Let's start with the target, a MORN repeat-containing protein from Liquorilactobacillus sucicola; the sequence here may be just one domain of it. Our binder is a nanobody of 125 residues, and each chain is numbered sequentially from its first residue.

Target sequence: MYDGRVVKNKFDGHGRLQLANHDRYVGHFAKGKFSGQGTFRSHEKWQYSGQFKEGAPDGSGVLTTADHHEYHGVFKKGVLLHAD

Starting nanobody: QVQLVESGGGSVQAGGSLRLSCVASGDIDSIYLMGWFRQAPGKEREGVAALRRDDDTTYYADSVKGRFTVSLDNAKNTVYLQMNSLKPEDTALYYCAAPRRPFVVALRAEFYKYWGQGTQVTVSA

The predicted pose of the binder on its target:
């Protein structure tokens, strides 16, 4: 389920998306993909908040585990090497 | 399901080299990152190196940077860890691992789901 703007049949601008497995995203979209600032919340209780490019964490952000540990840093294509 | 099988462990004197292999099988299309971890007796499992399969981006722990090299043979679904200039403190059980999660910290074991059985590396003074 998607609530937000659609441009040329793709999610665009600020919106919110709930996937069939109950994962949720709230934030910006470009060309149907997570882009810019947003928060992804997993049904498994972990989350990422920060910059996205092409659907994945890319840029500054925070990955929070289900047991509430936070990993801050610069992500590249969903992966962080070192926390700040 | 993903199965990971390590090989190539052994005993070597300090300053020597070993090359570990990890063969992946099963639902490997879902694996975007493969990592190497190690655990010495009485210590916690620690990240050593990791490689992103789509663009060969590599990640290394500071303790092995410049001595270890992770590489990929996509045709064989095999990740290698070339370990040079080995030291006694590199002695450990070495594991290959892969995450199931889309967003991870590359060298933190808690983000990895699939694990091999491990291969022993022993470095004598």
């Amino acid at each position: 389920m998607y609530d937000g703007r659609v441009v040329k049949n793709k999610f665009d601008g600020h919106g919110r998306l709930q996937l069939a497995n109950h994962d949720r995203y709230v934030g910006h979209f470009a060309k149907g993909k997570f882009s810019g600032q947003g928060t992804f919340r997993s049904h498994e209780k972990w989350q990422y908040s920060g910059q996205f490019k092409e659907g994945a964490p890319d840029g500054s952000g925070v990955l929070t585990t289900a047991d509430h540990h936070e990993y801050h840093g610069v992500f590249k294509k969903g992966v962080l090497l070192h926390a700040d | 399901q993903v199965q990971l099988v390590e090989s190539g462990g052994g005993s070597v004197q300090a300053g020597g080299s070993l090359r570990l292999s990890c063969v992946a099988s099963g639902d490997i299309d879902s694996i975007y990152l493969m990592g190497w971890f190690r655990q010495a007796p009485g210590k916690e499992r620690e990240g050593v190196a990791a490689l992103r399969r789509d663009d060969d981006t590599t990640y290394y722990a500071d303790s092995v940077k410049g001595r270890f090299t992770v590489s990929l043979d996509n045709a064989k679904n095999t990740v290698y860890l070339q370990m040079n200039s080995l030291k006694p403190e590199d002695t450990a059980l070495y594991y290959c691992a892969a995450p199931r999660r889309p967003f991870v910290v590359a060298l933190r074991a808690e983000f990895y789901k699939y694990w091999g059985q491990g291969t022993q590396v022993t470095v004598s003074a």

One caution: nothing here is measured. A computer model predicts each complex, and the changes in binding are computed from those predicted interfaces.

Look at how the starting design sits. Its long CDR3 does most of the work. Binder Phe103 reaches into a largely aromatic patch of target Phe40, Trp46, Tyr48, Phe52 and Pro57. Val104 and Ala106 pair backbone to backbone with target Gly78 and Leu80, and Phe111 covers target Leu63, Thr65 and Tyr71. CDR2 handles the target's 77–81 stretch: Arg52 and Asp55 meet Lys77, and Tyr59 lies against Val79 and Leu81.

This is our first parent sequence. A candidate that beats it takes its place; otherwise the parent stays.

## Candidate 1: R52L and Y59H

Two swaps in CDR2, Arg52 to leucine and Tyr59 to histidine. Predicted affinity rises, so both carry forward. Arg52 had bonded to the backbone of target Lys77 and packed on its side chain; Leu52 rests on target Val79 instead. His59 keeps Leu81, adds His82 and bonds to Leu81's backbone. Binder Asp54 also gains a salt bridge with Lys77. Removing a positive charge beside a lysine probably helps, though the two swaps can't be separated.

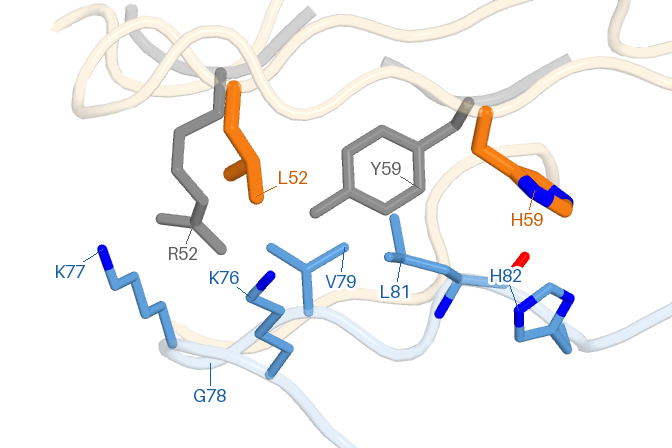
R52L and Y59H, with the old side chains in gray, the new ones in orange and target residues including Lys77, Val79, Leu81 and His82 in blue. These views use one predicted model apiece and draw its polar contacts as dashes; the description keeps to bonds found in a majority of the models.

## Candidate 2: D54E and F111I

Here Asp54 in CDR2 becomes glutamate, and Phe111 in CDR3 becomes isoleucine. The pair is predicted to destabilize the complex severely, and the parent sequence stays. Asp54 had its salt bridge with target Lys77, and Phe111 covered Leu63, Thr65 and Tyr71. With both swaps in, the model can't place either residue with confidence. Glutamate keeps the charge, so the loss of an aromatic ring at 111 may matter more, but that is only a guess.

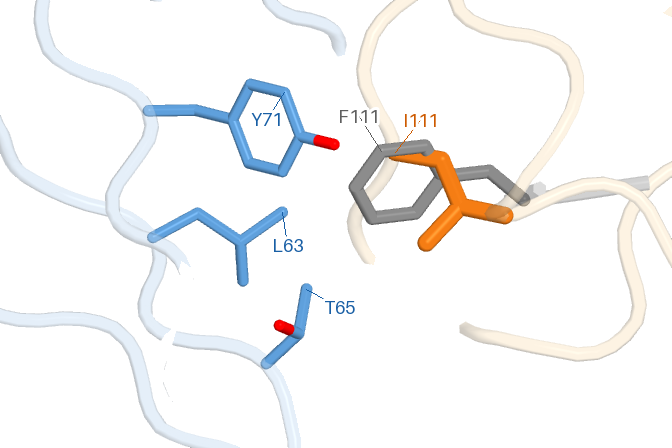
F111I, near target Leu63, Thr65 and Tyr71.

## Candidate 3: P102M and R108E

Both swaps are in CDR3: Pro102 to methionine, Arg108 to glutamate. Together they are predicted to stabilize the complex, and they join the parent sequence. Pro102 had touched target Trp46; Met102 lies on Ala56 and Gly78. Glu108 still packs on target Tyr71 but gives up arginine's hydrogen bond to it. Nearby, Phe103 gains a backbone pairing with Gly78. Methionine's longer, flexible side chain plausibly suits this surface, but we can't assign credit.

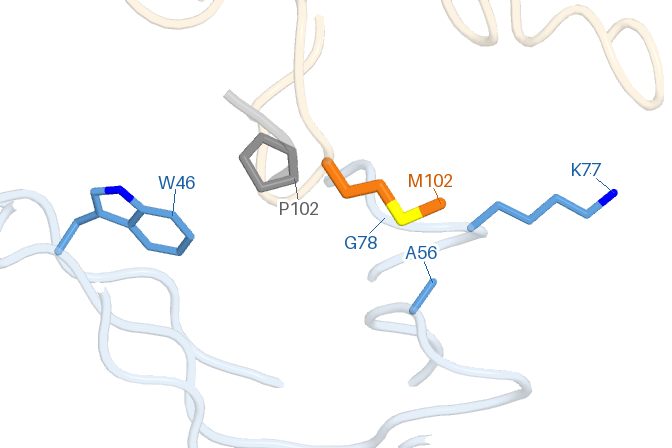
P102M, near target Trp46, Ala56, Lys77 and Gly78.

## Candidate 4: V105W and A106V

Now two neighbors in CDR3 grow: Val105 to tryptophan, Ala106 to valine. Predicted affinity falls steeply, and neither is kept. Val105 had packed on target Tyr71 and Leu80, while Ala106 paired with Leu80's backbone and touched Leu81. Neither new residue gets a trustworthy position. The likely reason is size: this stretch lies close against the target, and both swaps add bulk.

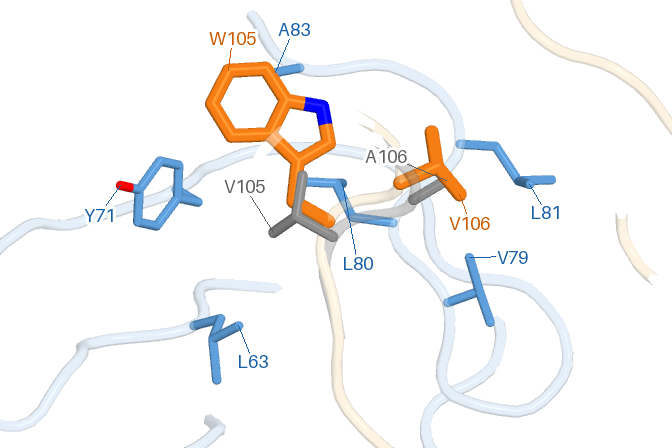
V105W and A106V, with target residues including Tyr71, Val79, Leu80 and Leu81.

## Candidate 5: L52G and E108W

Leu52 becomes glycine, and Glu108 becomes tryptophan. The model expects a much weaker complex, so the parent sequence is unchanged. Leu52 had been lying against target Lys76 and Val79, and Glu108 against Tyr71. Both positions are now modelled without confidence. Glycine has no side chain to cover anything, which may be part of the trouble; the tryptophan's share is unknown.

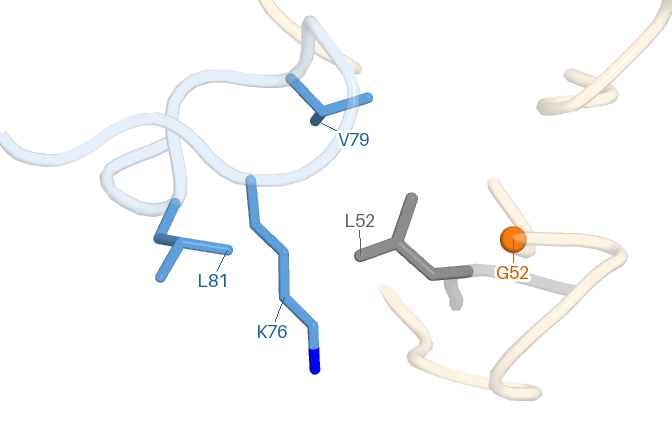
L52G, near target Lys76, Val79 and Leu81.

## Candidate 6: L33H and F103Y

Leu33 in CDR1 turns to histidine, and Phe103 in CDR3 to tyrosine. This pair is predicted to destabilize the complex badly, and it is dropped. His33 still touches target Val79. Tyr103, however, keeps only Trp46 from Phe103's five partners, picks up Leu63, and loses its backbone pairing with Gly78. Met102 comes away from Ala56 and Gly78, and Asp54 loses Lys77, while Arg101 finds a salt bridge with target Glu44. Tyrosine's added hydroxyl may be unwelcome in so greasy a pocket.

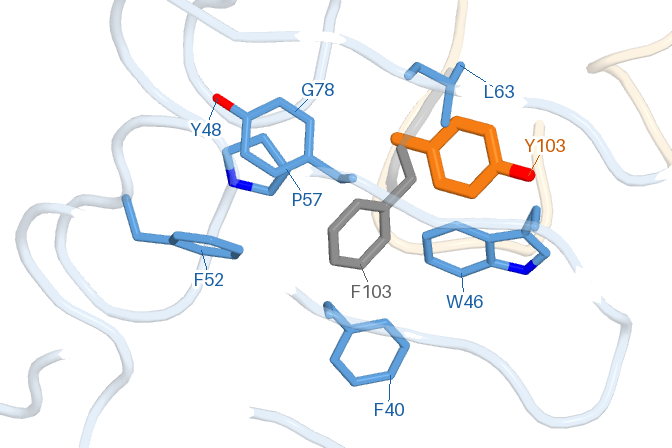
F103Y, with target residues including Phe40, Trp46, Tyr48, Phe52 and Pro57.

## Candidate 7: P99V

A single swap, Pro99 to valine, near the start of CDR3. Predicted affinity rises, and P99V enters the parent sequence. Yet this residue has no steady contact with the target, before or after. The changes are elsewhere: Tyr32 now bonds to the backbone of target Lys77, Leu52 moves from Lys76 and Val79 to Lys77, and Asp55 trades a salt bridge with Lys76 for packing on Lys77. The benefit may be indirect, but the contacts don't show how.

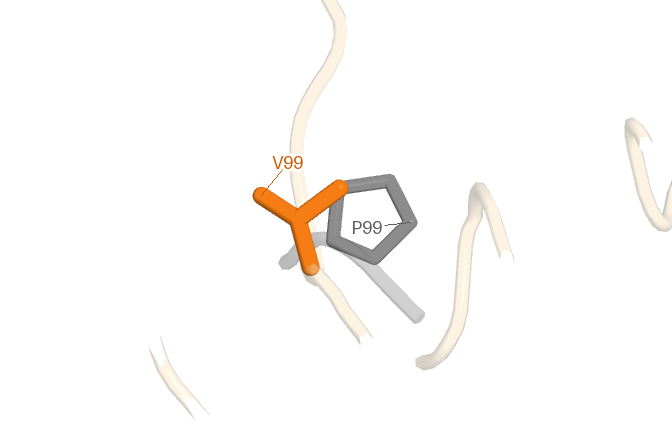
P99V, where no target residue is close enough to be drawn.

## Candidate 8: Y32M and V104A

Tyr32 in CDR1 becomes methionine, and Val104 in CDR3 becomes alanine. The complex is predicted to be far less stable, and the parent sequence holds. Met32 still packs on target Val79 but lacks tyrosine's bond to Lys77's backbone. Ala104 keeps its backbone pairing with Gly78 and Leu80 yet no longer covers Val79. Arg101 also leaves Trp46. Lost polar reach at 32 and lost bulk at 104 could both contribute.

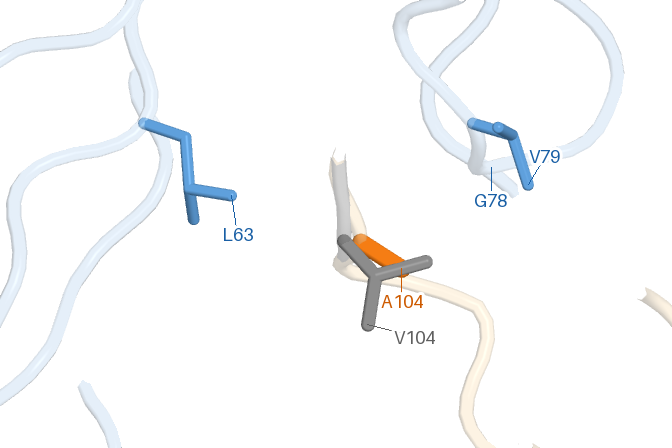
V104A, near target Leu63, Gly78 and Val79.

## Candidate 9: R101V and M102H

Two adjacent CDR3 swaps: Arg101 to valine, Met102 to histidine. Predicted affinity drops sharply, and both are discarded. Arg101 had packed on target Trp46; Val101 has no steady contact. Met102 had covered Ala56, Pro57 and Gly78; His102 holds only Gly78. Valine is probably too short to replace arginine's reach, though the pair leaves the blame shared.

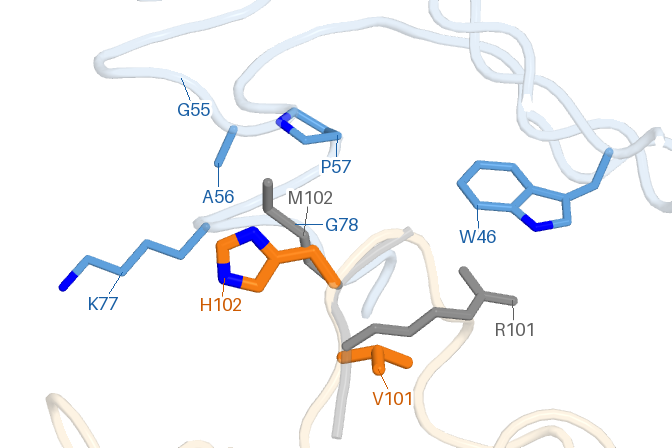
R101V and M102H, with target residues including Trp46, Ala56, Pro57 and Gly78.

## Candidate 10: L52S and F111M

Leu52 becomes serine, and Phe111 becomes methionine. The pair is predicted to destabilize the complex, though not drastically, and the parent sequence remains. Ser52 loses Lys77 altogether. Met111 keeps target Leu63 and Tyr71 but not Thr65. Glu108 and Glu110 gain hydrogen bonds, to Tyr71 and His69, while Asp54 loses its salt bridge with Lys77. Serine is small and polar, so it likely covers too little here.

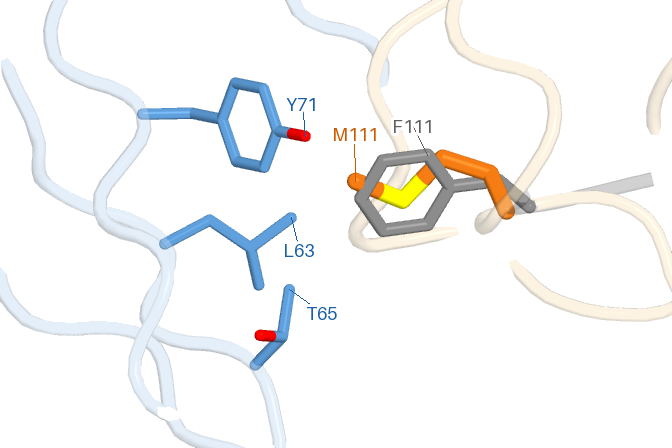
F111M, near target Leu63, Thr65 and Tyr71.

## Candidate 11: L52Y and F111L

Same two positions, different residues: Leu52 to tyrosine, Phe111 to leucine. Again predicted affinity falls by a moderate margin, and nothing is carried forward. Tyr52 actually gains contacts, packing on target Lys77 and Val79 and bonding to Lys76's backbone. But Leu111 only grazes Leu63, Thr65 and Tyr71, Asp54 loses Lys77, and Val104 loses its pairing with Gly78. Leucine's lack of an aromatic ring may explain the thinner contact at 111.

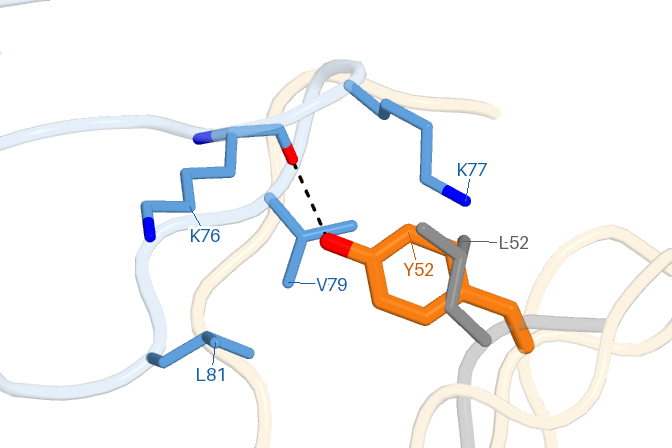
L52Y, near target Lys76, Lys77, Val79 and Leu81.

## Candidate 12: L52R and M102P

These swaps put back the starting residues, arginine at 52 and proline at 102. The complex is predicted to be much less stable, so leucine and methionine stay. Arg52 packs on target Lys77, but with like charges close together. Pro102 touches only Gly78, without Ala56 and Pro57. Asp54's salt bridge with Lys77 is lost too. Charge repulsion at 52 is a reasonable suspect, but not an isolated one.

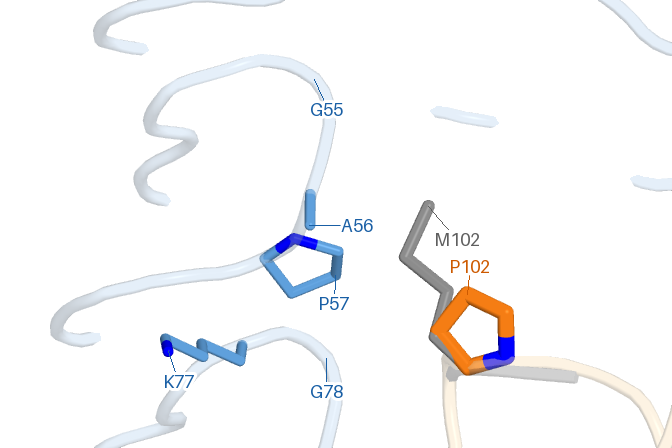
M102P, with target residues including Ala56, Pro57, Lys77 and Gly78.

## Candidate 13: L33Q

One swap in CDR1, Leu33 to glutamine. On its own, it is predicted to weaken binding, and the parent sequence keeps its leucine. The listed contact doesn't change: residue 33 packs on target Val79 either way. The plausible difference is polarity, since glutamine brings an amide to a greasy valine.

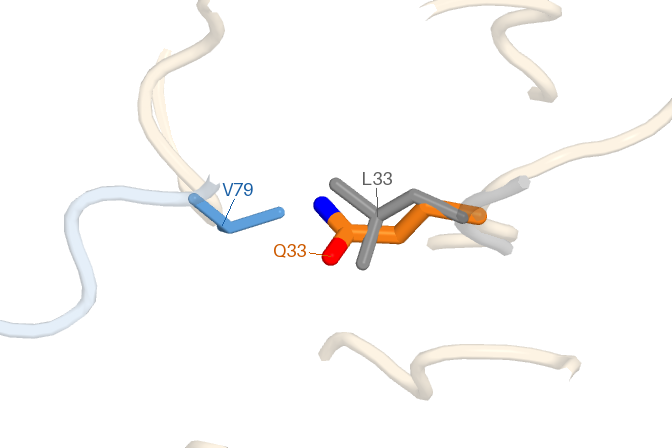
L33Q, near target Val79.

## Candidate 14: L33F and F111P

Leu33 becomes phenylalanine, and Phe111 becomes proline. Predicted affinity collapses, and neither swap survives. Phe33 still meets target Val79, but Pro111 loses Leu63, Thr65 and Tyr71 entirely. Tyr32 leaves Val79, and Glu110 loses its hydrogen bond to Tyr71. Proline is smaller and not aromatic, so it probably can't cover what phenylalanine did.

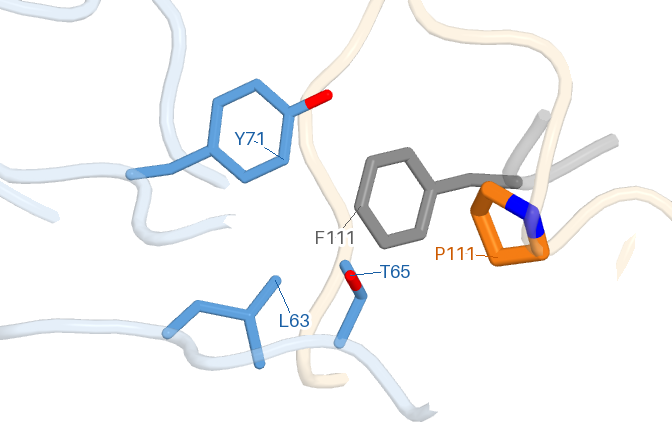
F111P, near target Leu63, Thr65 and Tyr71.

## Candidate 15: M102S and A106L

Met102 becomes serine, and Ala106 becomes leucine. The model predicts a heavy loss of stability, and the parent sequence stands. Ser102 keeps target Gly78 but not Ala56 or Pro57. Leu106 holds its backbone pairing with Leu80 and even adds Val79 to Leu81. More contact at 106 doesn't rescue the pair; serine's short side chain may leave too much uncovered.

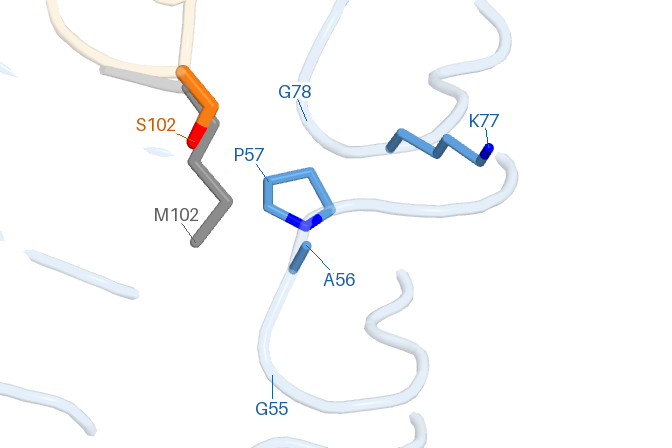
M102S, with target residues including Ala56, Pro57, Lys77 and Gly78.

## Candidate 16: F103R

A single swap, Phe103 to arginine. It is predicted to destabilize the complex profoundly, and the parent sequence keeps phenylalanine. The model no longer places this residue with confidence, so the contacts with target Phe40, Trp46, Tyr48, Phe52 and Pro57 can't be relied on. A positive charge is likely a poor fit for that greasy, aromatic pocket.

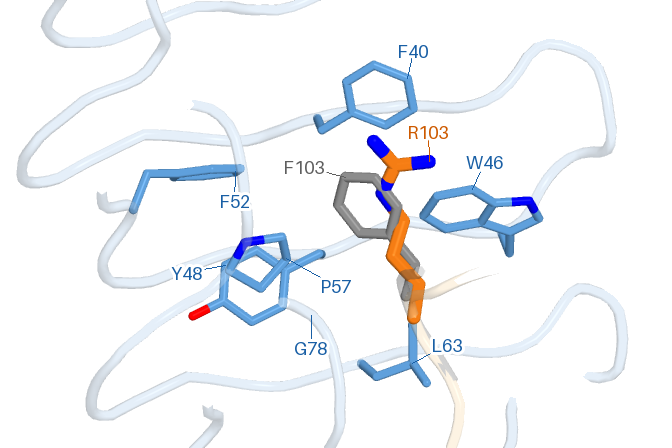
F103R, with target residues including Phe40, Trp46, Tyr48, Phe52 and Pro57.

## What this target wants

The best design overall is the parent sequence from candidate 7, carrying R52L, Y59H, P99V, P102M and R108E. Its predicted affinity is far above the starting design's.

Final nanobody: QVQLVESGGGSVQAGGSLRLSCVASGDIDSIYLMGWFRQAPGKEREGVAALLRDDDTTHYADSVKGRFTVSLDNAKNTVYLQMNSLKPEDTALYYCAAVRRMFVVALEAEFYKYWGQGTQVTVSA

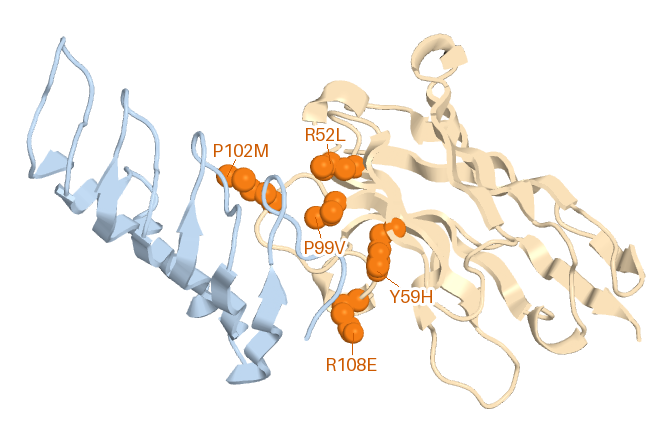
The whole final complex, with the target in pale blue, the binder in pale orange and the side chains that differ from the start as orange spheres.

So what do the predictions favor? First, phenylalanine at 103, in the aromatic pocket. Arginine fails there alone, and tyrosine fails alongside another swap.

Second, phenylalanine at 111, over target Leu63, Thr65 and Tyr71. Isoleucine, methionine, leucine and proline all sit in losing pairs, so the pattern is suggestive rather than proven.

Third, a greasy, uncharged side chain at 52, beside target Lys77. Leucine arrives in a winning pair; glycine, serine, tyrosine and arginine all appear in losing ones. Keep acids nearby, since Asp54 and Asp55 both form salt bridges with Lys77 in the final model.

At 102, methionine covers target Ala56, Pro57 and Gly78 better than histidine, proline or serine, though always with a second swap present. At 33, keep leucine against Val79: glutamine alone is predicted to hurt. Through 104 to 106, keep the small, greasy residues that let the backbone pair with Gly78 and Leu80; the changes tried there all lose, each in company.

Avoid, then, charge in the aromatic pocket, extra positive charge beside the lysines, and side chains too short to cover their patch. And remember Val99: a residue that never touches the target can still shift the prediction, for reasons the contacts don't reveal.